# A nanobody against a Clostridium transcriptional regulator

## The starting design and its footprint

The target was a transcriptional regulator from Clostridium, possibly a single domain of it. Every statement about binding here rests on computed structures and interface scores, not on experiments.

Target sequence: MIKKILAMLNDGMDFSDKAIARELGLNEEVVRDYKFKLEAGGYIKKEDSDCNISCGEGKKCSCCSASLMPTIVKWSLTEKGKNAINL

Starting nanobody: QVQLVESGGGLVQPGGSLRLSCAASGSISRAFLMGWYRQAPGEQRESVASMFSTGTIHYADSVKGRFTISRDNAKNTVALQMNSLKPEDTAVYYCHADFLTDDFAEDYWGQGTQVTVSS

Residues are numbered sequentially along each chain, not by an antibody scheme.

The nanobody's CDR1 and CDR2 lay against the target helix carrying Val30, Asp33, Tyr34 and Lys37. Its CDR3 covered the target's N-terminus, from Met1 to Lys3, and reached across to Tyr43 and Lys80. From the framework, Tyr37 packed against target Met1 and Leu26, Ser47 bonded to the backbone of target Gly25, and Trp109 rested on Met1. Each mutant carried one swap and was compared with the current lead, initially this design.

## CDR3 and the Tyr34 helix

The first mutant, L100V, shortened a CDR3 leucine that packed against target Ile2 and Tyr43. It scored far below the starting design. No reliable pose emerged, but valine is shorter and branches next to the backbone, so it may have fitted this hydrophobic site poorly.

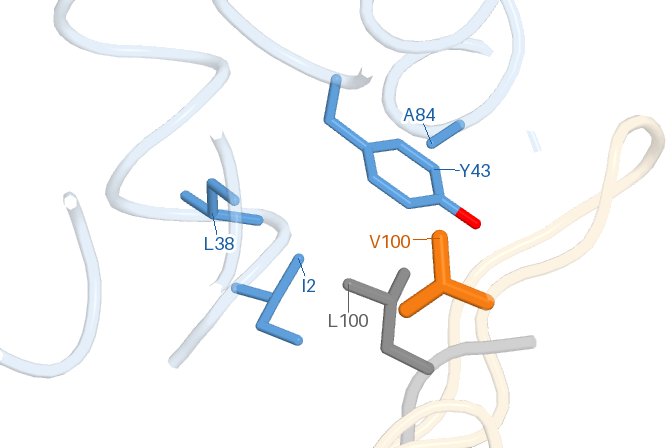
L100V beside target Ile2, Leu38, Tyr43 and Ala84, with the old side chain gray, the new one orange and target residues blue. Dashes in these pictures mark polar contacts in a single prediction; a bond that most other predictions lack is treated as absent in the text.

A105Y replaced a CDR3 alanine that touched target Lys3 and Leu87 and hydrogen-bonded to Lys3 through its backbone. The swap was predicted to weaken binding, and the mutant could not be placed with confidence. A loop lying this close to the target probably had little room for a ring.

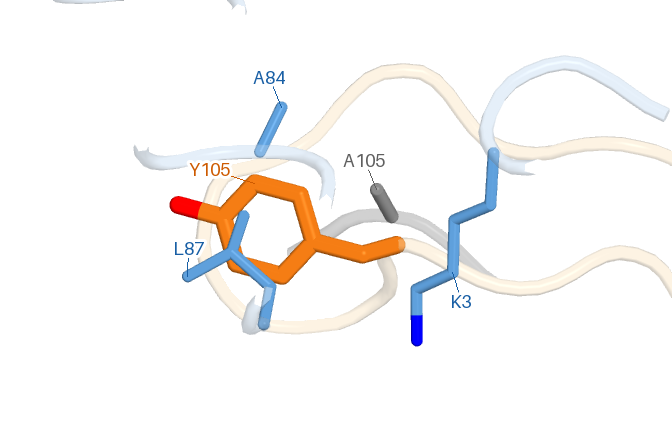
A105Y laid onto the earlier pose, with target Lys3, Ala84 and Leu87.

In CDR2, Y59H changed a tyrosine that only grazed target Asn27. Computed binding stayed about level, and the lead was unchanged. Histidine grazed Asn27 too, suggesting that neither ring contributed much at this edge.

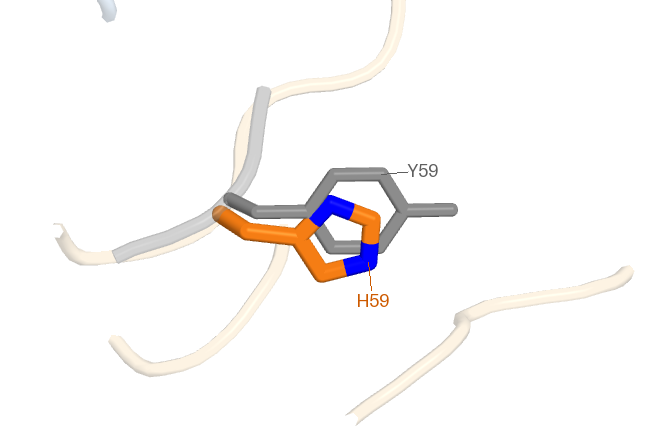
Y59H, with no target residue close enough to be drawn.

F32W enlarged the CDR1 ring that sat against target Ile2, Tyr34 and Lys37. The mutant scored below the lead and gave no dependable pose. Tryptophan is still aromatic, but its larger ring system, with a polar NH, may have been a poorer match for the space.

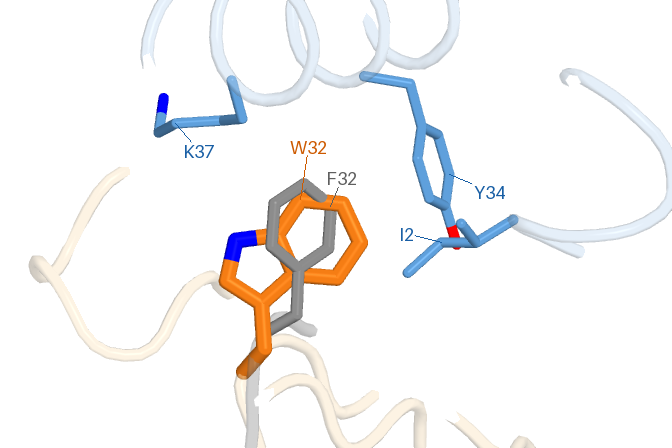
F32W laid onto the earlier pose, with target Ile2, Tyr34 and Lys37.

F52Y added a hydroxyl to the CDR2 phenylalanine lying across target Val30, Asp33, Tyr34 and Lys37. Computed binding went down sharply, and the placement became uncertain. A ring surrounded this closely may have had neither space nor a hydrogen-bond partner for the extra group.

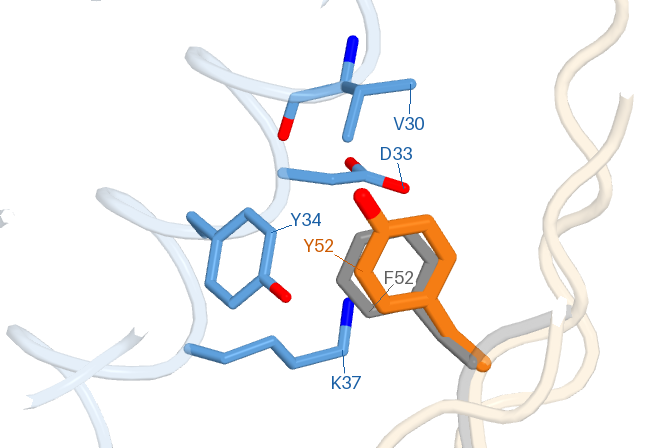
F52Y laid onto the earlier pose, with target Val30, Asp33, Tyr34 and Lys37.

A105Q put a long polar side chain in place of the alanine against target Lys3 and Leu87. The modelled interface deteriorated. Gln105 made a backbone hydrogen bond to target Lys4 but gave up the alanine's contacts. Elsewhere, the nanobody's Asp98 gained packing on Tyr34 and its Asp107 on Met1, while its Phe52, Thr54 and Leu100 lost touch with Tyr34, Lys37 and Tyr43, respectively. Making room for glutamine seems to have unsettled distant contacts.

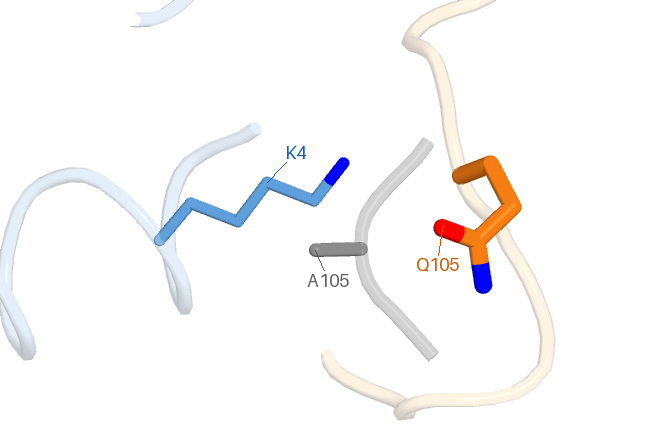
A105Q near target Lys4, with the old binder laid onto the new pose.

F104W enlarged a CDR3 residue that had only slight contact with target Leu87. It was predicted to diminish binding and yielded no trustworthy pose. So faint a contact does not explain the loss, though the ring may have helped shape the loop.

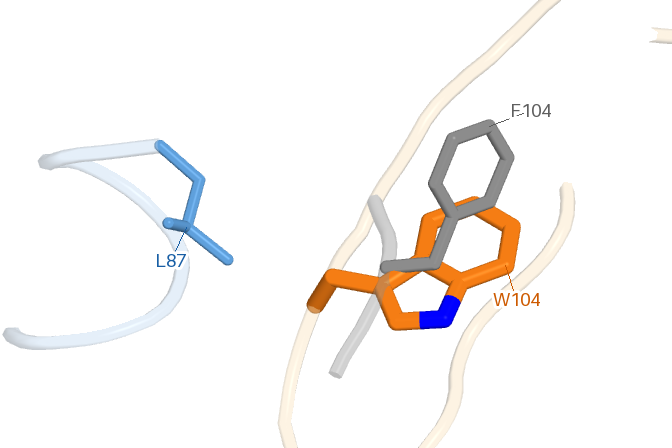
F104W beside target Leu87.

## CDR3 around the target's N-terminus

D107E added one methylene to a CDR3 aspartate that hydrogen-bonded to the backbone of target Met1. The swap was predicted to strengthen binding, and this mutant became the current lead. Glu107 kept the Met1 bond and added a salt bridge to target Lys4. The longer arm apparently let one carboxylate serve both partners.

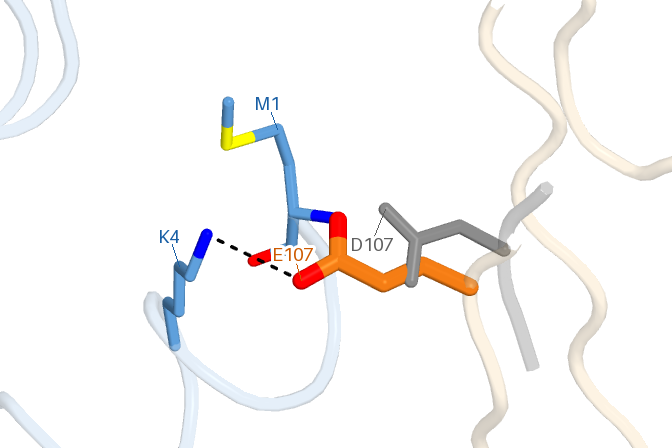
D107E with target Met1 and Lys4.

E107P then exchanged that glutamate, with its links to Met1 and Lys4, for proline. The mutant scored far below the new lead, with no convincing pose. Proline has no carboxylate for either interaction and also restricts the backbone, and both changes could have mattered.

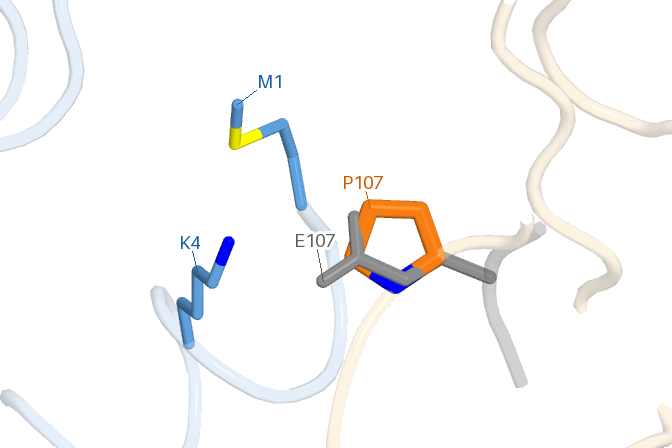
E107P laid onto the earlier pose, with target Met1 and Lys4.

A105L tested a hydrophobic side chain at Ala105, which in the current lead packed against target Ile2, Lys3 and Ala84 and shared a backbone hydrogen bond with Ala84. Computed binding dropped steeply, and the pose was unresolved. Aromatic, polar and aliphatic replacements had now all fared worse than alanine, pointing to size as the likely limit.

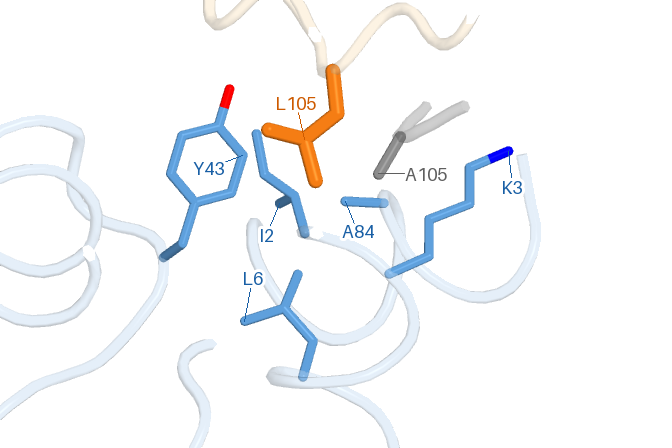
A105L among target Ile2, Lys3, Leu6, Tyr43 and Ala84.

L100I swapped the leucine on target Ile2 and Tyr43 for its isomer. The modelled interface deteriorated greatly. The nanobody shifted, and Ile100 touched target Tyr34, Lys37 and Leu38 as well as its old partners. The nanobody's Phe32 picked up Asp33, and its Asp102 and Phe104 made backbone hydrogen bonds to Lys80 and Tyr43. However, Phe32 left Ile2, Phe52 left Lys37, and Ser47 lost its backbone bond to Gly25. Like valine, isoleucine branches near the backbone, and accommodating that shape may have cost the original fit.

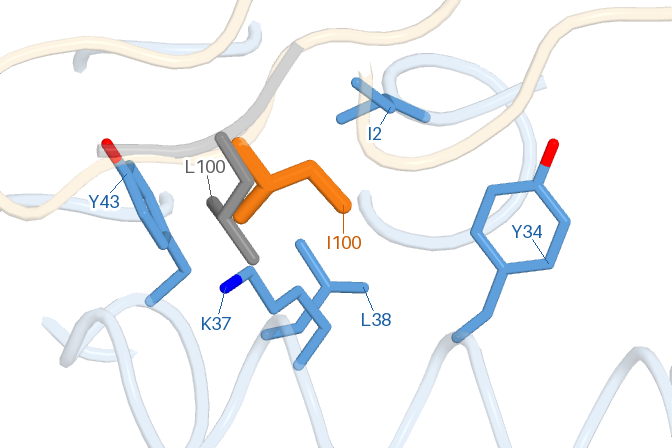
L100I with target Ile2, Tyr34, Lys37, Leu38 and Tyr43, the old binder laid onto the new pose.

F99Y added a hydroxyl to a CDR3 phenylalanine that just brushed target Ile2. The mutant scored above the current lead and replaced it, carrying Glu107 along. Tyr99 was equally peripheral, so the contacts offer no explanation for the gain.

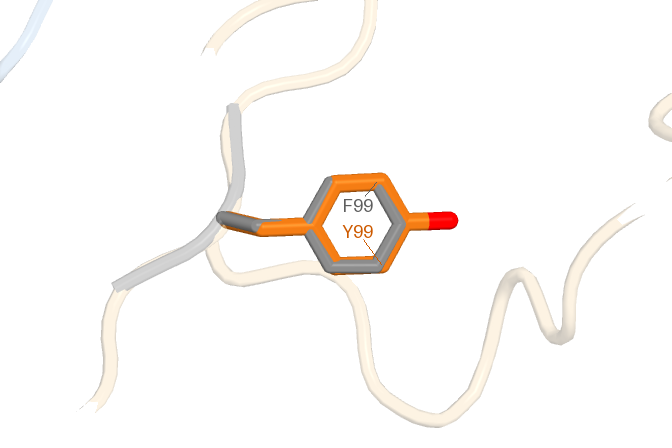
F99Y, with no target residue close enough to be drawn.

## CDR2, CDR1 and the Leu100 site

H58Y changed a CDR2 histidine that by then packed against target Glu29 and Val30 and hydrogen-bonded to Asp33. It was predicted to boost binding and joined Tyr99 and Glu107 in the lead. Tyr58 kept those contacts and also packed on Asp33. Its larger ring probably covered the helix better while still offering a donor to the carboxylate. The nanobody's Asp61 now sat near target Glu29, a like-charge pairing that evidently did not cancel the benefit.

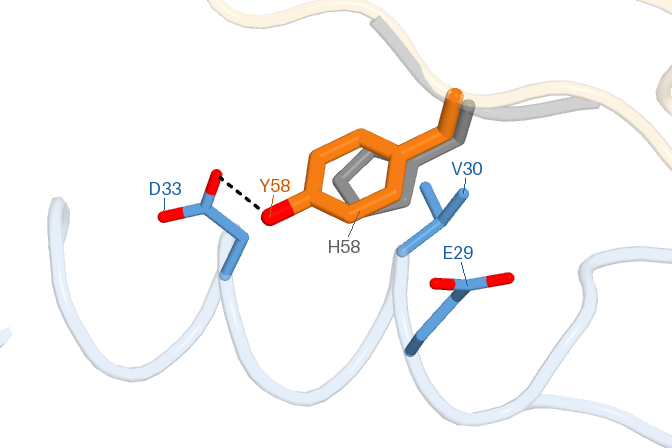
H58Y with target Glu29, Val30 and Asp33.

L100R brought a positive charge to the leucine's site on target Ile2 and Tyr43. Computed binding fell a long way, and no pose could be trusted. A long, charged side chain was probably ill suited to surroundings this nonpolar.

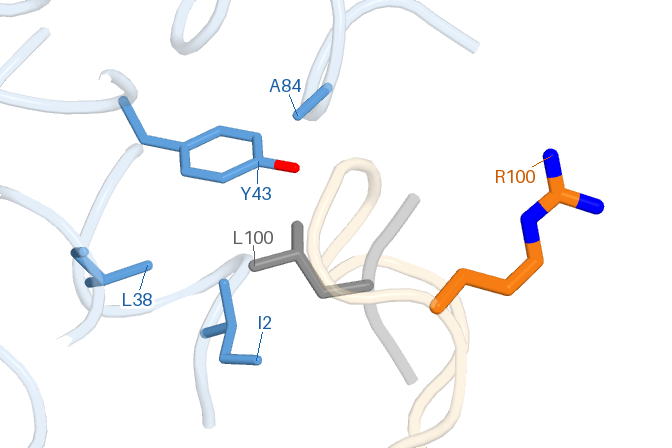
L100R laid onto the earlier pose, with target Ile2, Leu38, Tyr43 and Ala84.

F52I replaced the ring spanning target Val30, Asp33, Tyr34 and Lys37 with a branched aliphatic group. The swap was predicted to weaken binding severely. Ile52 made only a glancing contact with Asp33. The nanobody also lost a hydrogen bond from Gln44 to the backbone of target Glu23 and the packing of Asp102 on Lys80, although its Asp61 moved clear of Glu29. Hydrophobicity alone was apparently not enough without the ring's reach and flat face.

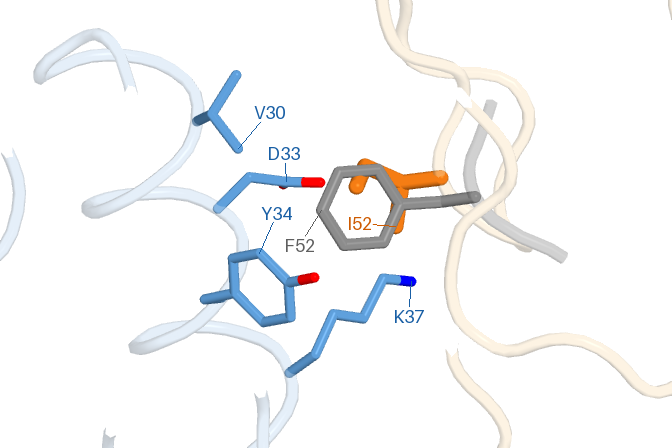
F52I with target Val30, Asp33, Tyr34 and Lys37.

F32H put a smaller, more polar ring at the CDR1 position against target Ile2, Tyr34 and Lys37. It scored well below the lead and found no settled pose. Together with the tryptophan mutant, this suggested a site matched to phenylalanine's size and nonpolar character.

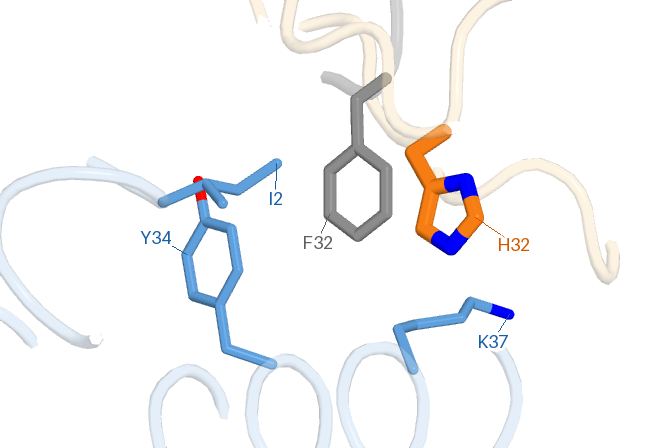
F32H laid onto the earlier pose, with target Ile2, Tyr34 and Lys37.

F52R placed arginine where phenylalanine met target Val30, Asp33, Tyr34 and Lys37. The modelled interface deteriorated badly, leaving the pose in doubt. Arginine could in principle pair with Asp33, but it would also bring a like charge near Lys37 and give up the ring's packing, which likely mattered more.

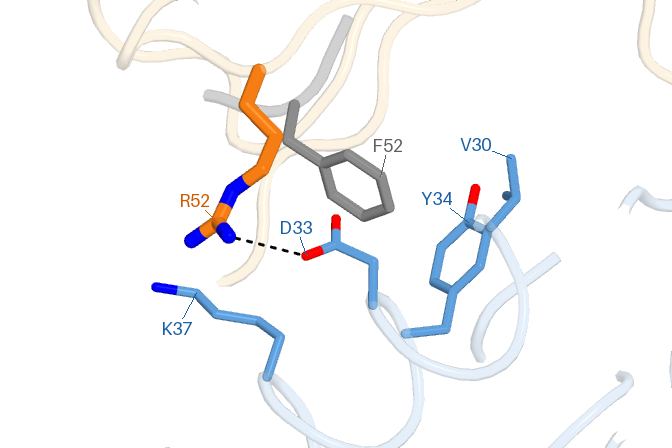
F52R laid onto the earlier pose, with target Val30, Asp33, Tyr34 and Lys37.

L100I was made again, now alongside Tyr58 and Tyr99, with the leucine still resting on target Ile2 and Tyr43. It was predicted to diminish binding greatly. This time Ile100 kept both partners and added target Ala84, and the nanobody's Asp61 drew away from Glu29. These contacts do not account for the drop, but the repeat supported a preference for leucine's particular shape.

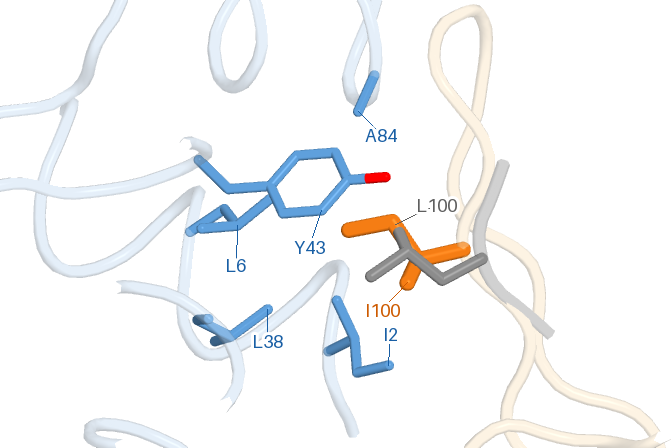
L100I with target Ile2, Leu6, Leu38, Tyr43 and Ala84.

L33F enlarged a CDR1 leucine that packed against target Tyr34. Computed binding went down by a wide margin. Phe33 reached target Leu26 and Val30 as well as Tyr34, and the nanobody's His96 gained packing on Met1. However, its Gln44 lost the bond to the Glu23 backbone, its Tyr59 lost a backbone bond to Asn27, and its Asp61 moved away from Glu29. The ring may have wedged that side of the interface apart.

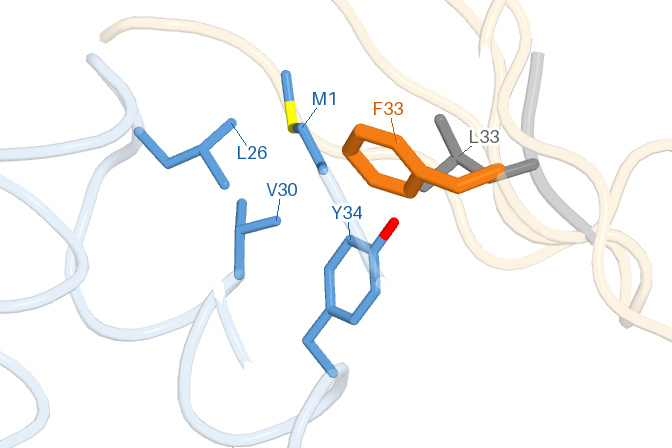
L33F with target Met1, Leu26, Val30 and Tyr34.

## The whole interface

The best design overall carried H58Y, F99Y and D107E. It scored far above the starting design, and its predicted interface was moderately confident.

Final nanobody: QVQLVESGGGLVQPGGSLRLSCAASGSISRAFLMGWYRQAPGEQRESVASMFSTGTIYYADSVKGRFTISRDNAKNTVALQMNSLKPEDTAVYYCHADYLTDDFAEEYWGQGTQVTVSS

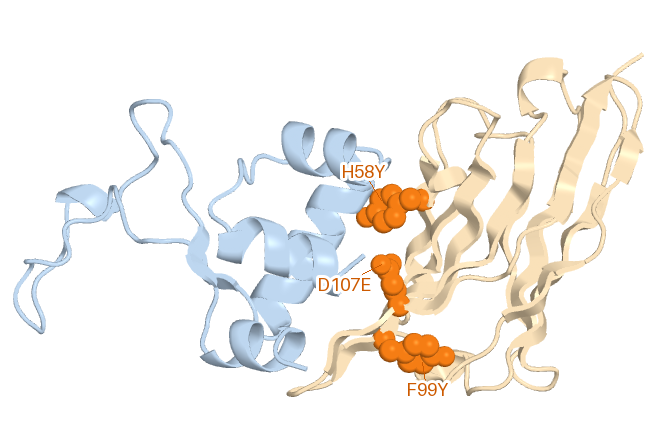
The final complex, with the target pale blue, the binder pale orange and the side chains that differ from the start as orange spheres.

Along the target's Tyr34 helix, the predictions favored a nonpolar core of closely fitted shapes: phenylalanine at binder positions 32 and 52 and leucine at 33. Beside it, they favored tyrosine at 58 to cover target Glu29, Val30 and Asp33 and hydrogen-bond to Asp33. In CDR3, they favored leucine at 100 against target Ile2 and Tyr43, and a small alanine at 105, where the backbone lay close to the target. At the margins, they preferred tyrosine at 99 and phenylalanine at 104 for reasons the contacts left unclear.

Around the target's N-terminus and nearby lysines, the predictions favored acidic side chains, with glutamate at 107 long enough to reach both the Met1 backbone and Lys4. The binder's Asp98 bonded to the Met1 and Ile2 backbone and to Tyr34, while its Asp102 and Glu106 paired with Lys80 and Lys3, though none of these was varied.

The predictions disfavored extra bulk at 32, 33, 104 and 105, added polarity or charge at 32, 52 and 100, branching near the backbone at 52 and 100, and proline at 107. Additional contacts at one position were no advantage in these models when they came at the expense of the surrounding fit.